# Editing a minibinder against a CDGSH zinc finger protein

The starting design is an 82-residue minibinder that lays two helices against a bacterial iron-binding zinc finger CDGSH type domain-containing protein.

Target sequence: MDEVRIAQRGPYAVDVCAGQDYFWCRCGRSARQPFCDGSHQGTGLRPLKLHAERSETLFFCGCKHSHTPPLCDGTHNDL

Starting design: SSEEDEFELEAKVMWELVPFVQEENRKAAKAIEEEAKAAGVSPSSSGGGFDVAAVKARHEKEIVKRVDKRKAELMEEFAAQQ

Predicted starting complex, target first:
């Protein structure tokens, strides 16, 4: 597996809509942060699917090292 | 592969929906402000027959419907381009 890249040292705030699926970029290489654009291909790192049960603002992990992926847990402060 | 093609389509549609949802939320916030002004109250509170939670819930439900409709339109549009 290739090395995980830090996309941003802090969360991405995104308004999600109930019933929609979101594909979080695990590898950090996407041009469409915090979401997948296919750049994970060949890295061995796969995107993580989140299904939104309700409409809300979610804080997606930008550092890609969260222990609660795909959401921020503050780990970016310790990197 | 056809699995990668299906994923790419779904991911592309999802990406297009992100700014759409943001814009719908912006419009709803403005509409709630206008409704609160018409009721003579702050848009952050209930009063004078204005139930802010109920108004927000109504707009949220309408946004969900519009997003579902937009998703279906984008799925058809992008599939036809393939």
């Amino acid at each position: 597996m290739d090395e995980v890249r830090i996309a941003q040292r802090g969360p991405y705030a995104v308004d999600v809509c109930a019933g929609q699926d979101y594909f979080w970029c695990r590898c950090g290489r996407s041009a469409r942060q915090p979401f997948c654009d296919g750049s994970h291909q060949g890295t061995g790192l796969r995107p993580l699917k989140l299904h939104a049960e309700r409409s809300e603002t979610l804080f997606f992990c930008g550092c890609k090292h969260s222990h609660t992926p795909p959401l921020c847990d503050g780990t970016h402060n310790d990197l | 592969s056809s699995e990668e093609d299906e994923f790419e389509l779904e991911a592309k549609v999802m990406w297009e929906l992100v700014p759409f949802v943001q814009e719908e939320n912006r419009k709803a916030a403005k509409a709630i402000e206008e409704e609160a002004k018409a009721a003579g109250v702050s848009p952050s509170s209930s009063g004078g027959g204005f139930d802010v939670a109920a108004v927000k819930a109504r707009h949220e439900k309408e946004i969900v419907k519009r997003v579902d409709k937009r998703k279906a339109e984008l799925m058809e549009e992008f599939a036809a381009q393939q």

On the binder's first helix, Phe7, Met14, Trp15 and Val18 cover a patch around the target's aromatic Tyr22, Phe23 and Phe35. The second helix meets target Cys17, Gln20 and Ser55. All structures and binding outcomes here are computational estimates, and none has been measured.

## 1. Positions 60 and 71

The binder's second helix takes glutamate 60 to lysine and lysine 71 to serine. Glu60 rests against target Ser55, while Lys71 grazes target Gln20. Is predicted binding stronger or weaker?

Neither; it is about equal, so the starting design stays. Ser71 hydrogen-bonds to Gln20 while Lys60 nearly leaves Ser55, perhaps an even trade.

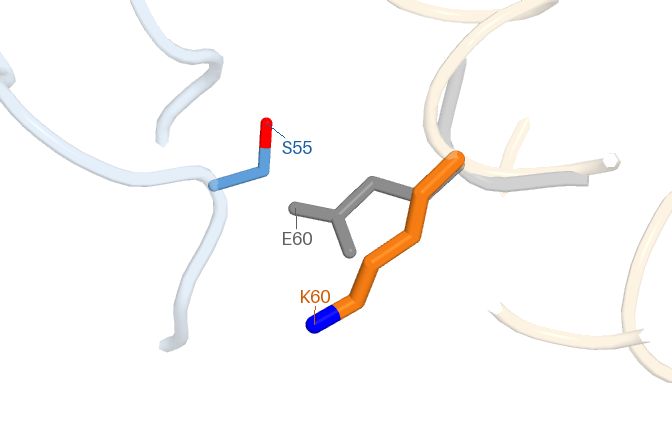
Glutamate 60 to lysine beside target Ser55, with the old side chain gray, the new one orange and the target blue. Here and below, any dashes link polar atoms that lie close in one sampled model; the description keeps to bonds found in a majority of the models.

## 2. Positions 15 and 53

This candidate changes tryptophan 15 to leucine and alanine 53 to lysine. Trp15 lies against target Arg32 and Phe35; Ala53, on the second helix, has no steady partner. Does the pair favour binding or disfavour it?

It favours predicted binding, and both edits carry forward. Leu15 keeps those neighbours, adds target Cys36 and Asp37, and hydrogen-bonds through its backbone to Arg32, which also gains a salt bridge with binder Glu16. The smaller side chain probably lets the helix settle closer, though neither edit is tested alone.

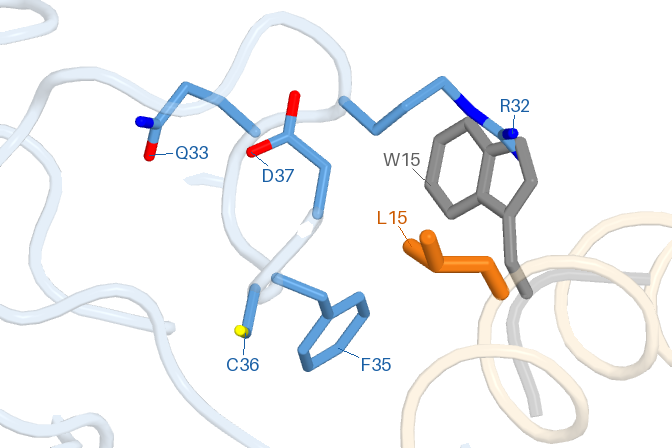
Tryptophan 15 to leucine among target Arg32, Phe35, Cys36 and Asp37.

## 3. Positions 14, 15, 22 and 60

The edits are methionine 14 to tyrosine, leucine 15 to phenylalanine, glutamine 22 to lysine and glutamate 60 to glutamine. The old residues respectively meet the target's Gln20–Phe23 strand, its Arg32 loop, Asp15 (faintly) and Ser55. Is this candidate expected to keep, gain or lose binding?

It is likely to lose a great deal, and is dropped. No reliable bound arrangement emerges, so contacts cannot explain why.

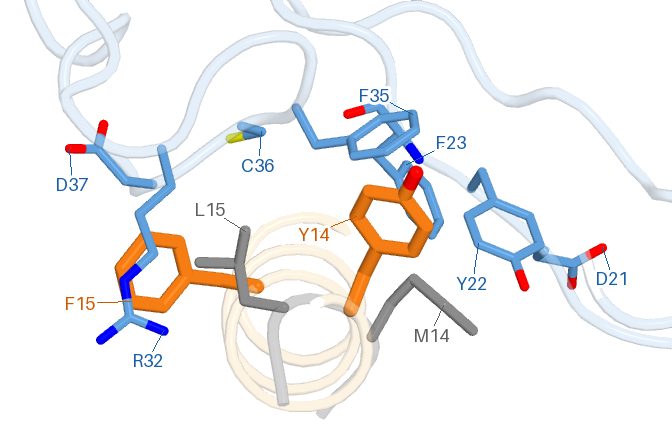
Methionine 14 to tyrosine and leucine 15 to phenylalanine near target Tyr22, Phe23, Arg32 and Phe35.

## 4. Positions 8 and 14

Binder Glu8 hydrogen-bonds to target Gln41, and Met14 lies along the target's Gln20–Phe23 strand. Suppose glutamate 8 to asparagine and methionine 14 to asparagine are introduced. What happens to binding?

It is predicted to weaken, so neither stays. Asn8 only brushes Gln41; Asn14 bonds to target Asp21's backbone but leaves Gln20 and Tyr22. A short polar group may be a poor substitute for methionine's long nonpolar chain.

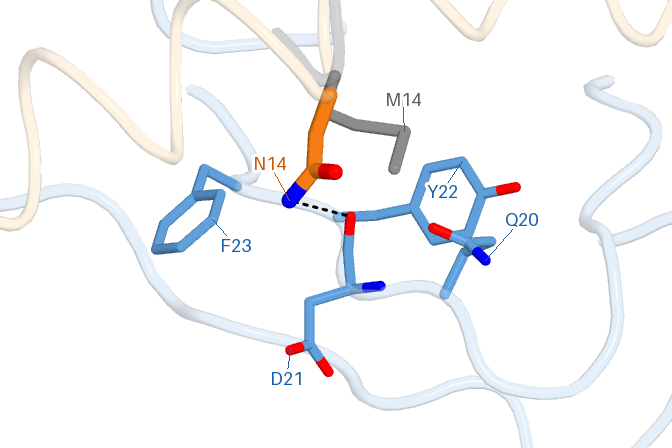
Methionine 14 to asparagine along target Gln20 through Phe23.

## 5. Position 68

Asp68, on the binder's second helix, hydrogen-bonds to target Gln20. Does aspartate 68 to asparagine help, hurt or look neutral?

It is neutral in the prediction and is not kept. Asn68 also bonds to Gln20, suggesting that this contact needs no charge.

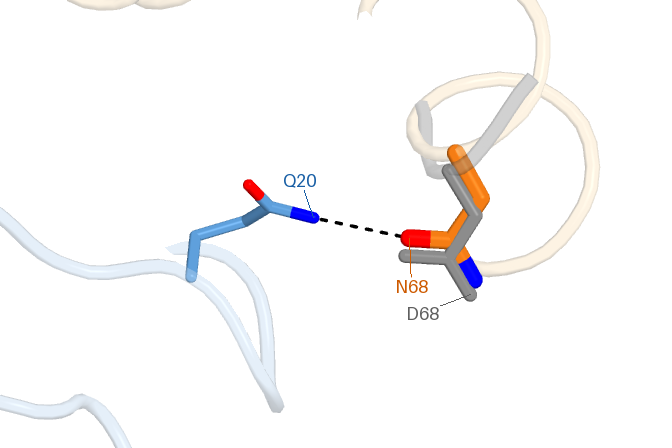
Aspartate 68 to asparagine beside target Gln20.

## 6. Positions 14 and 15

Methionine 14 to glutamine and leucine 15 to phenylalanine replace the residues covering the target's Gln20–Phe23 strand and Arg32 loop. Would this candidate outcompete the best design so far?

No, it is predicted to lose by a wide margin. Gln14 retains only target Tyr22, and Phe15 only Arg32. Added polarity and a rigid ring may both spoil the fit, but their effects cannot be separated.

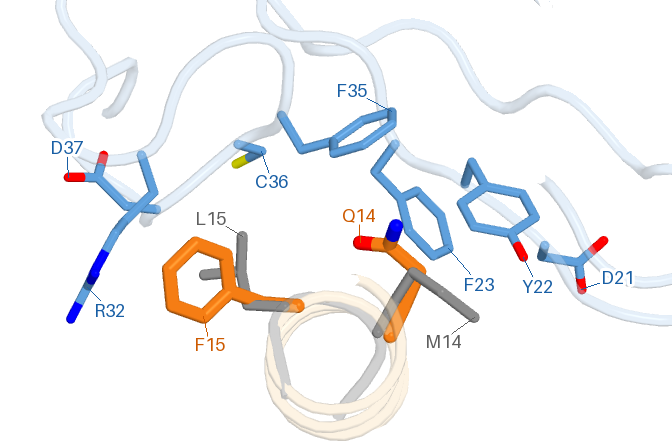
Methionine 14 to glutamine and leucine 15 to phenylalanine near target Tyr22, Phe23, Arg32 and Phe35.

## 7. Positions 11 and 17

On the first helix, Ala11 touches target Phe23 and Leu17 touches target Gln20. With alanine 11 to glycine and leucine 17 to methionine, which word fits the predicted binding: stronger or weaker?

Weaker, so both are discarded. Gly11 scarcely reaches Phe23, and Met17 has no lasting contact. Glycine removes a methyl group and tends to loosen helices, either of which could contribute.

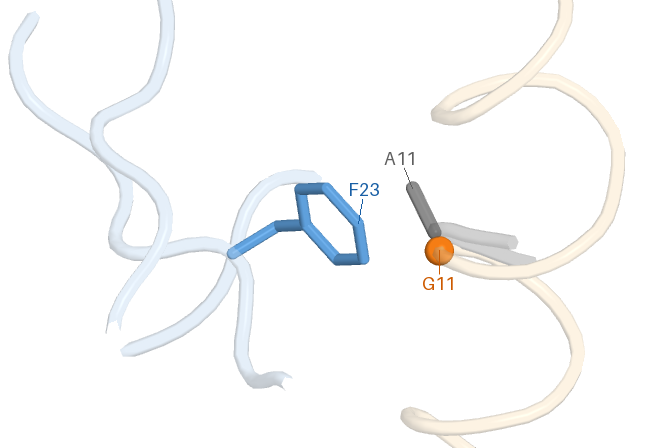
Alanine 11 to glycine beside target Phe23.

## 8. Positions 10 and 14

Binder Glu10 and Met14 both touch target Phe23, with Met14 extending along the strand to Gln20. Do glutamate 10 to valine and methionine 14 to arginine favour binding or disfavour it?

They strongly disfavour it in the prediction and are dropped. The binder cannot be placed with confidence, so a cost for burying arginine's charge is only a guess.

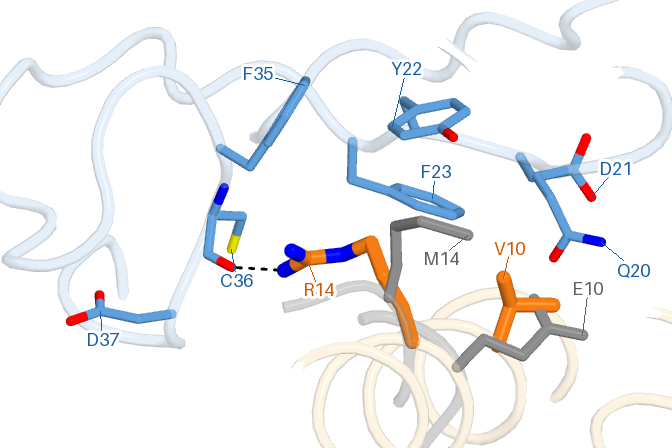
Methionine 14 to arginine and glutamate 10 to valine near target Asp21, Tyr22, Phe23 and Phe35.

## 9. Positions 8 and 10

Glu8 bonds to target Gln41, and Glu10 leans on target Phe23. With glutamate 8 to tyrosine and glutamate 10 to tryptophan, should the design keep, gain or lose binding?

A large loss is expected, and neither is kept. Tyr8 finds no steady partner. Trp10 covers target Asp21 and Phe23, while binder Met14 loses both and Ala11 loses Phe23, suggesting that the big ring displaces its neighbours.

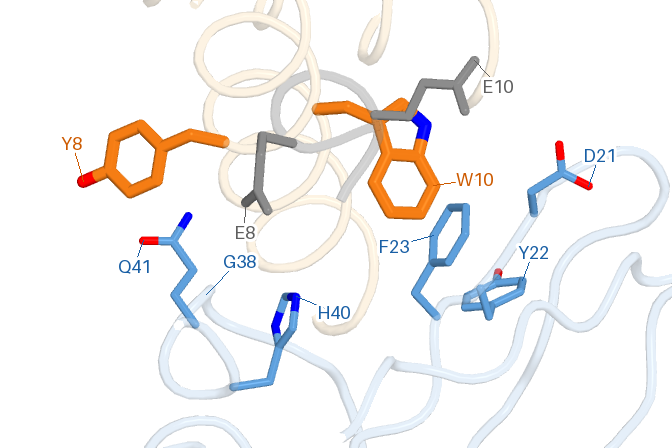
Glutamate 10 to tryptophan and glutamate 8 to tyrosine near target Asp21, Phe23 and Gln41.

## 10. Position 25

Asn25, on the first helix, hydrogen-bonds to target Asp15. Suppose the edit is asparagine 25 to lysine. What happens to binding?

Little change is predicted, so asparagine stays. Lys25 touches Asp15 without the hydrogen bond, while binder Glu4 gains a salt bridge with target Arg46, possibly compensating.

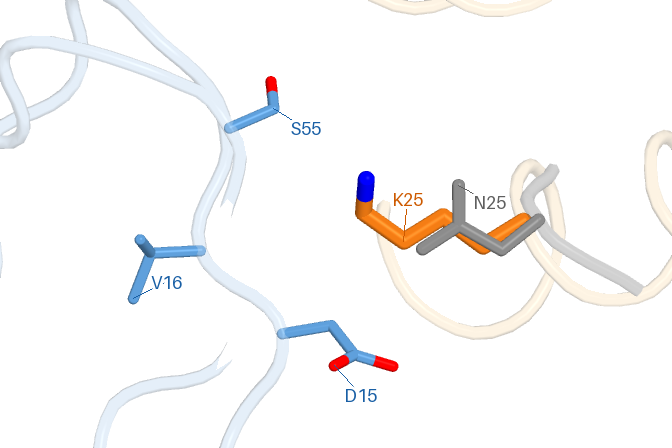
Asparagine 25 to lysine near target Asp15, Val16 and Ser55.

## 11. Positions 14, 15, 18 and 67

This candidate combines methionine 14 to isoleucine, leucine 15 to arginine, valine 18 to tryptophan and valine 67 to isoleucine. The first three sites cover the target's aromatic patch and Arg32 loop; Val67 meets target Cys17 and Gln20. Is the set helpful, harmful or neutral?

It is very harmful to predicted binding and is set aside. No trustworthy complex shows why, though charge repulsion at Arg32 or crowding by tryptophan is plausible.

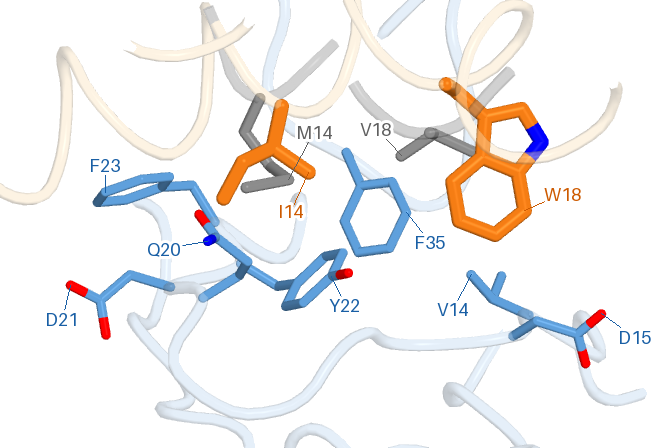
Valine 18 to tryptophan and methionine 14 to isoleucine, overlaid on the earlier pose near target Tyr22, Phe23 and Phe35.

## 12. Position 41

Val41 sits in a binder loop without steady target contact. Would valine 41 to glycine outcompete the best design so far?

Plausibly not; they are modelled as evenly matched, and valine stays. Gly41 is also clear of the target, which probably explains the tie.

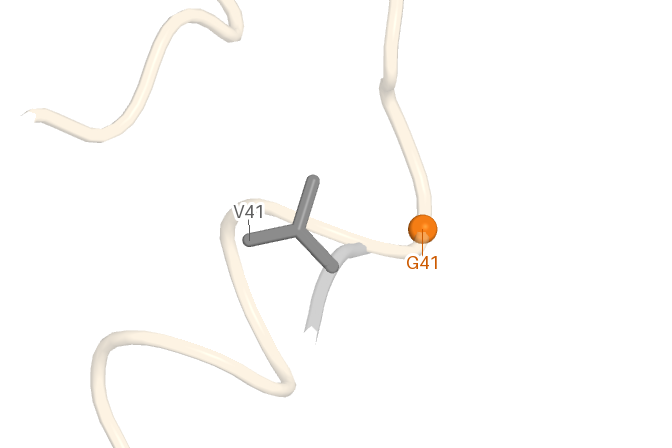
Valine 41 to glycine, with the old binder overlaid on the new pose and no target residue nearby.

## 13. Position 7

Binder Phe7 rests on target Phe23 and Pro47. Does phenylalanine 7 to methionine make predicted binding stronger or weaker?

Stronger, and the edit carries forward. Met7 keeps both partners and binder Glu4 gains a salt bridge with target Arg46, although Met14 loses target Asp21 and Phe23. A flexible nonpolar chain may fit here more easily than a ring.

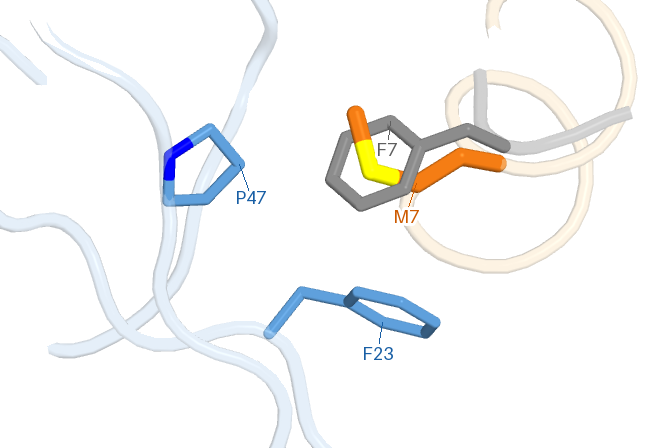
Phenylalanine 7 to methionine against target Phe23 and Pro47.

## 14. Position 22

The binder's Gln22, on the first helix, now has no lasting target contact. Does glutamine 22 to glutamate favour binding or disfavour it?

Neither, the prediction suggests, so glutamine remains. Glu22 also lacks a partner. Binder Val18 loses target Tyr22 and Asn25 loses its bond to target Asp15, apparently at little cost.

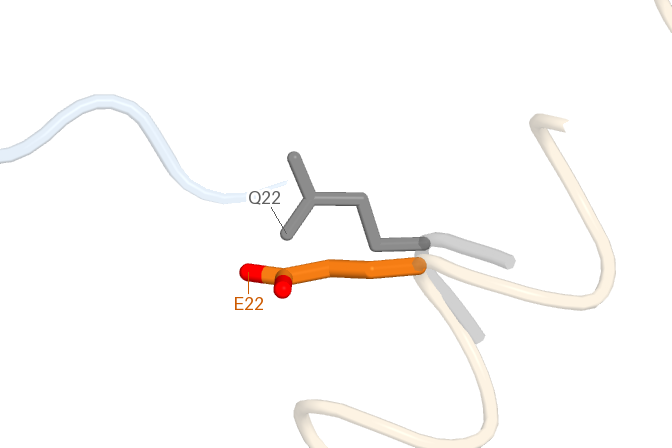
Glutamine 22 to glutamate, with no target residue close enough to draw.

## 15. Positions 5 and 62

Binder Asp5 and Glu62, one on each helix, make no steady target contact. Suppose aspartate 5 to arginine and glutamate 62 to lysine are introduced. How does binding respond?

It is predicted to change little, and neither is kept. Both new residues stay off the interface, where charge reversal probably matters less.

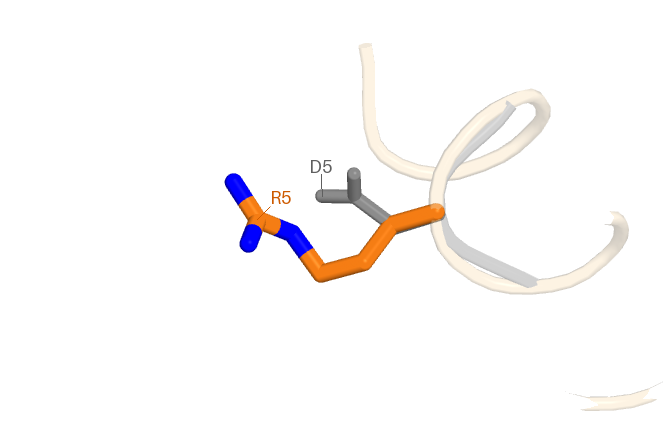
Aspartate 5 to arginine, with no target residue nearby.

## 16. Positions 8, 15, 60 and 68

The edits are glutamate 8 to arginine, leucine 15 to methionine, glutamate 60 to arginine and aspartate 68 to serine. The old residues hydrogen-bond to target Gln41, Arg32, Ser55 and Gln20 respectively, leucine through its backbone. What would happen to binding?

It is expected to weaken sharply, so the set is dropped. Several polar contacts may be disturbed at once, but there is no dependable structure to check.

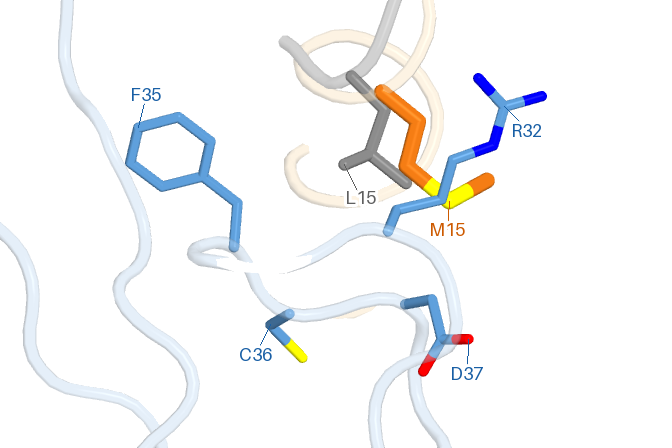
Leucine 15 to methionine near target Arg32, Phe35, Cys36 and Asp37.

## 17. Positions 6, 8, 11 and 16

The first helix takes glutamate 6 to arginine, glutamate 8 to aspartate, alanine 11 to isoleucine and glutamate 16 to histidine. Glu6 has no steady partner, Glu8 bonds to target Gln41, Ala11 touches target Phe23, and Glu16 forms a salt bridge with target Arg32. How does the set rate: helpful, harmful or neutral?

It helps predicted binding, and all four carry forward. Ile11 reaches target Cys36 as well as Phe23, and binder Met14 trades target Gln20 for Phe23 and Phe35. Asp8 only grazes Gln41, Arg6 and His16 lack partners, and the salt bridges to target Arg32 and Arg46 disappear. Fuller nonpolar packing may outweigh these losses, though no edit is isolated.

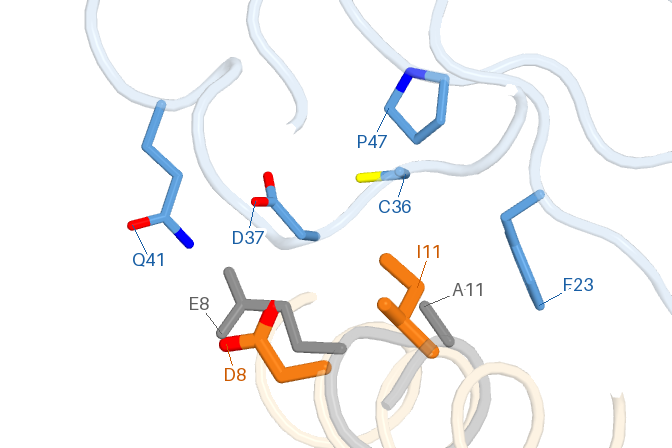
Alanine 11 to isoleucine and glutamate 8 to aspartate near target Phe23, Cys36 and Gln41.

## 18. Positions 7, 8, 14 and 60

This candidate changes methionine 7 to asparagine, aspartate 8 to threonine, methionine 14 to valine and glutamate 60 to tyrosine. The methionines cover the target's aromatic patch and Pro47, Asp8 brushes target Gln41, and Glu60 bonds to target Ser55. Would it outcompete the best design so far?

No, it is predicted to fall far behind. Shortening both methionines may strip away packing, but the binder's placement is too uncertain to tell.

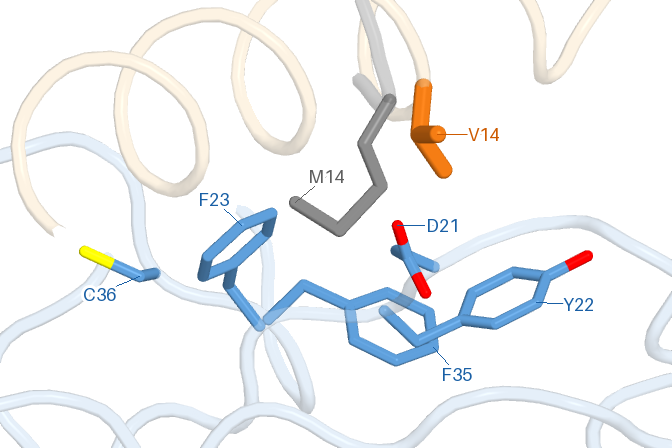
Methionine 14 to valine, overlaid on the earlier pose near target Tyr22, Phe23 and Phe35.

## What the predictions favour

The overall best is candidate 17, which includes the edits from candidates 2 and 13. It has a confidently modelled interface and far better predicted binding than the start.

Final design: SSEEDRMDLEIKVMLHLVPFVQEENRKAAKAIEEEAKAAGVSPSSSGGGFDVKAVKARHEKEIVKRVDKRKAELMEEFAAQQ

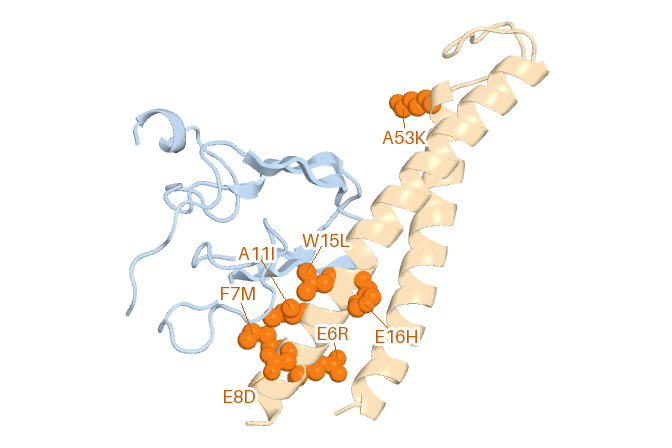
The final complex, with the target pale blue, the binder pale orange and side chains that differ from the start as orange spheres.

The predictions favour a nonpolar, nonaromatic stripe along the binder's first helix. Met7 meets target Phe23 and Pro47, Ile11 meets target Phe23 and Cys36, and Met14 and Val18 share target Tyr22 and Phe35. Leu15 fits against target Arg32 and Asp37, with a backbone hydrogen bond to Arg32.

Around this core, binder Val21, Val64 and Val67 cover target Cys17, while the polar Asn25, Glu60 and Asp68 hydrogen-bond to target Asp15, Ser55 and Gln20. Each of these polar sites tolerates a substitution, and candidates edited only away from the interface change little.

The predictions argue most against replacing Met14, since every candidate that does so fares worse. They also caution against aromatic rings at binder positions 10 and 15 and glycine at 11. Each warning rests on combined edits, but together they point to close nonpolar packing on the target's aromatic patch, without bulk that crowds it.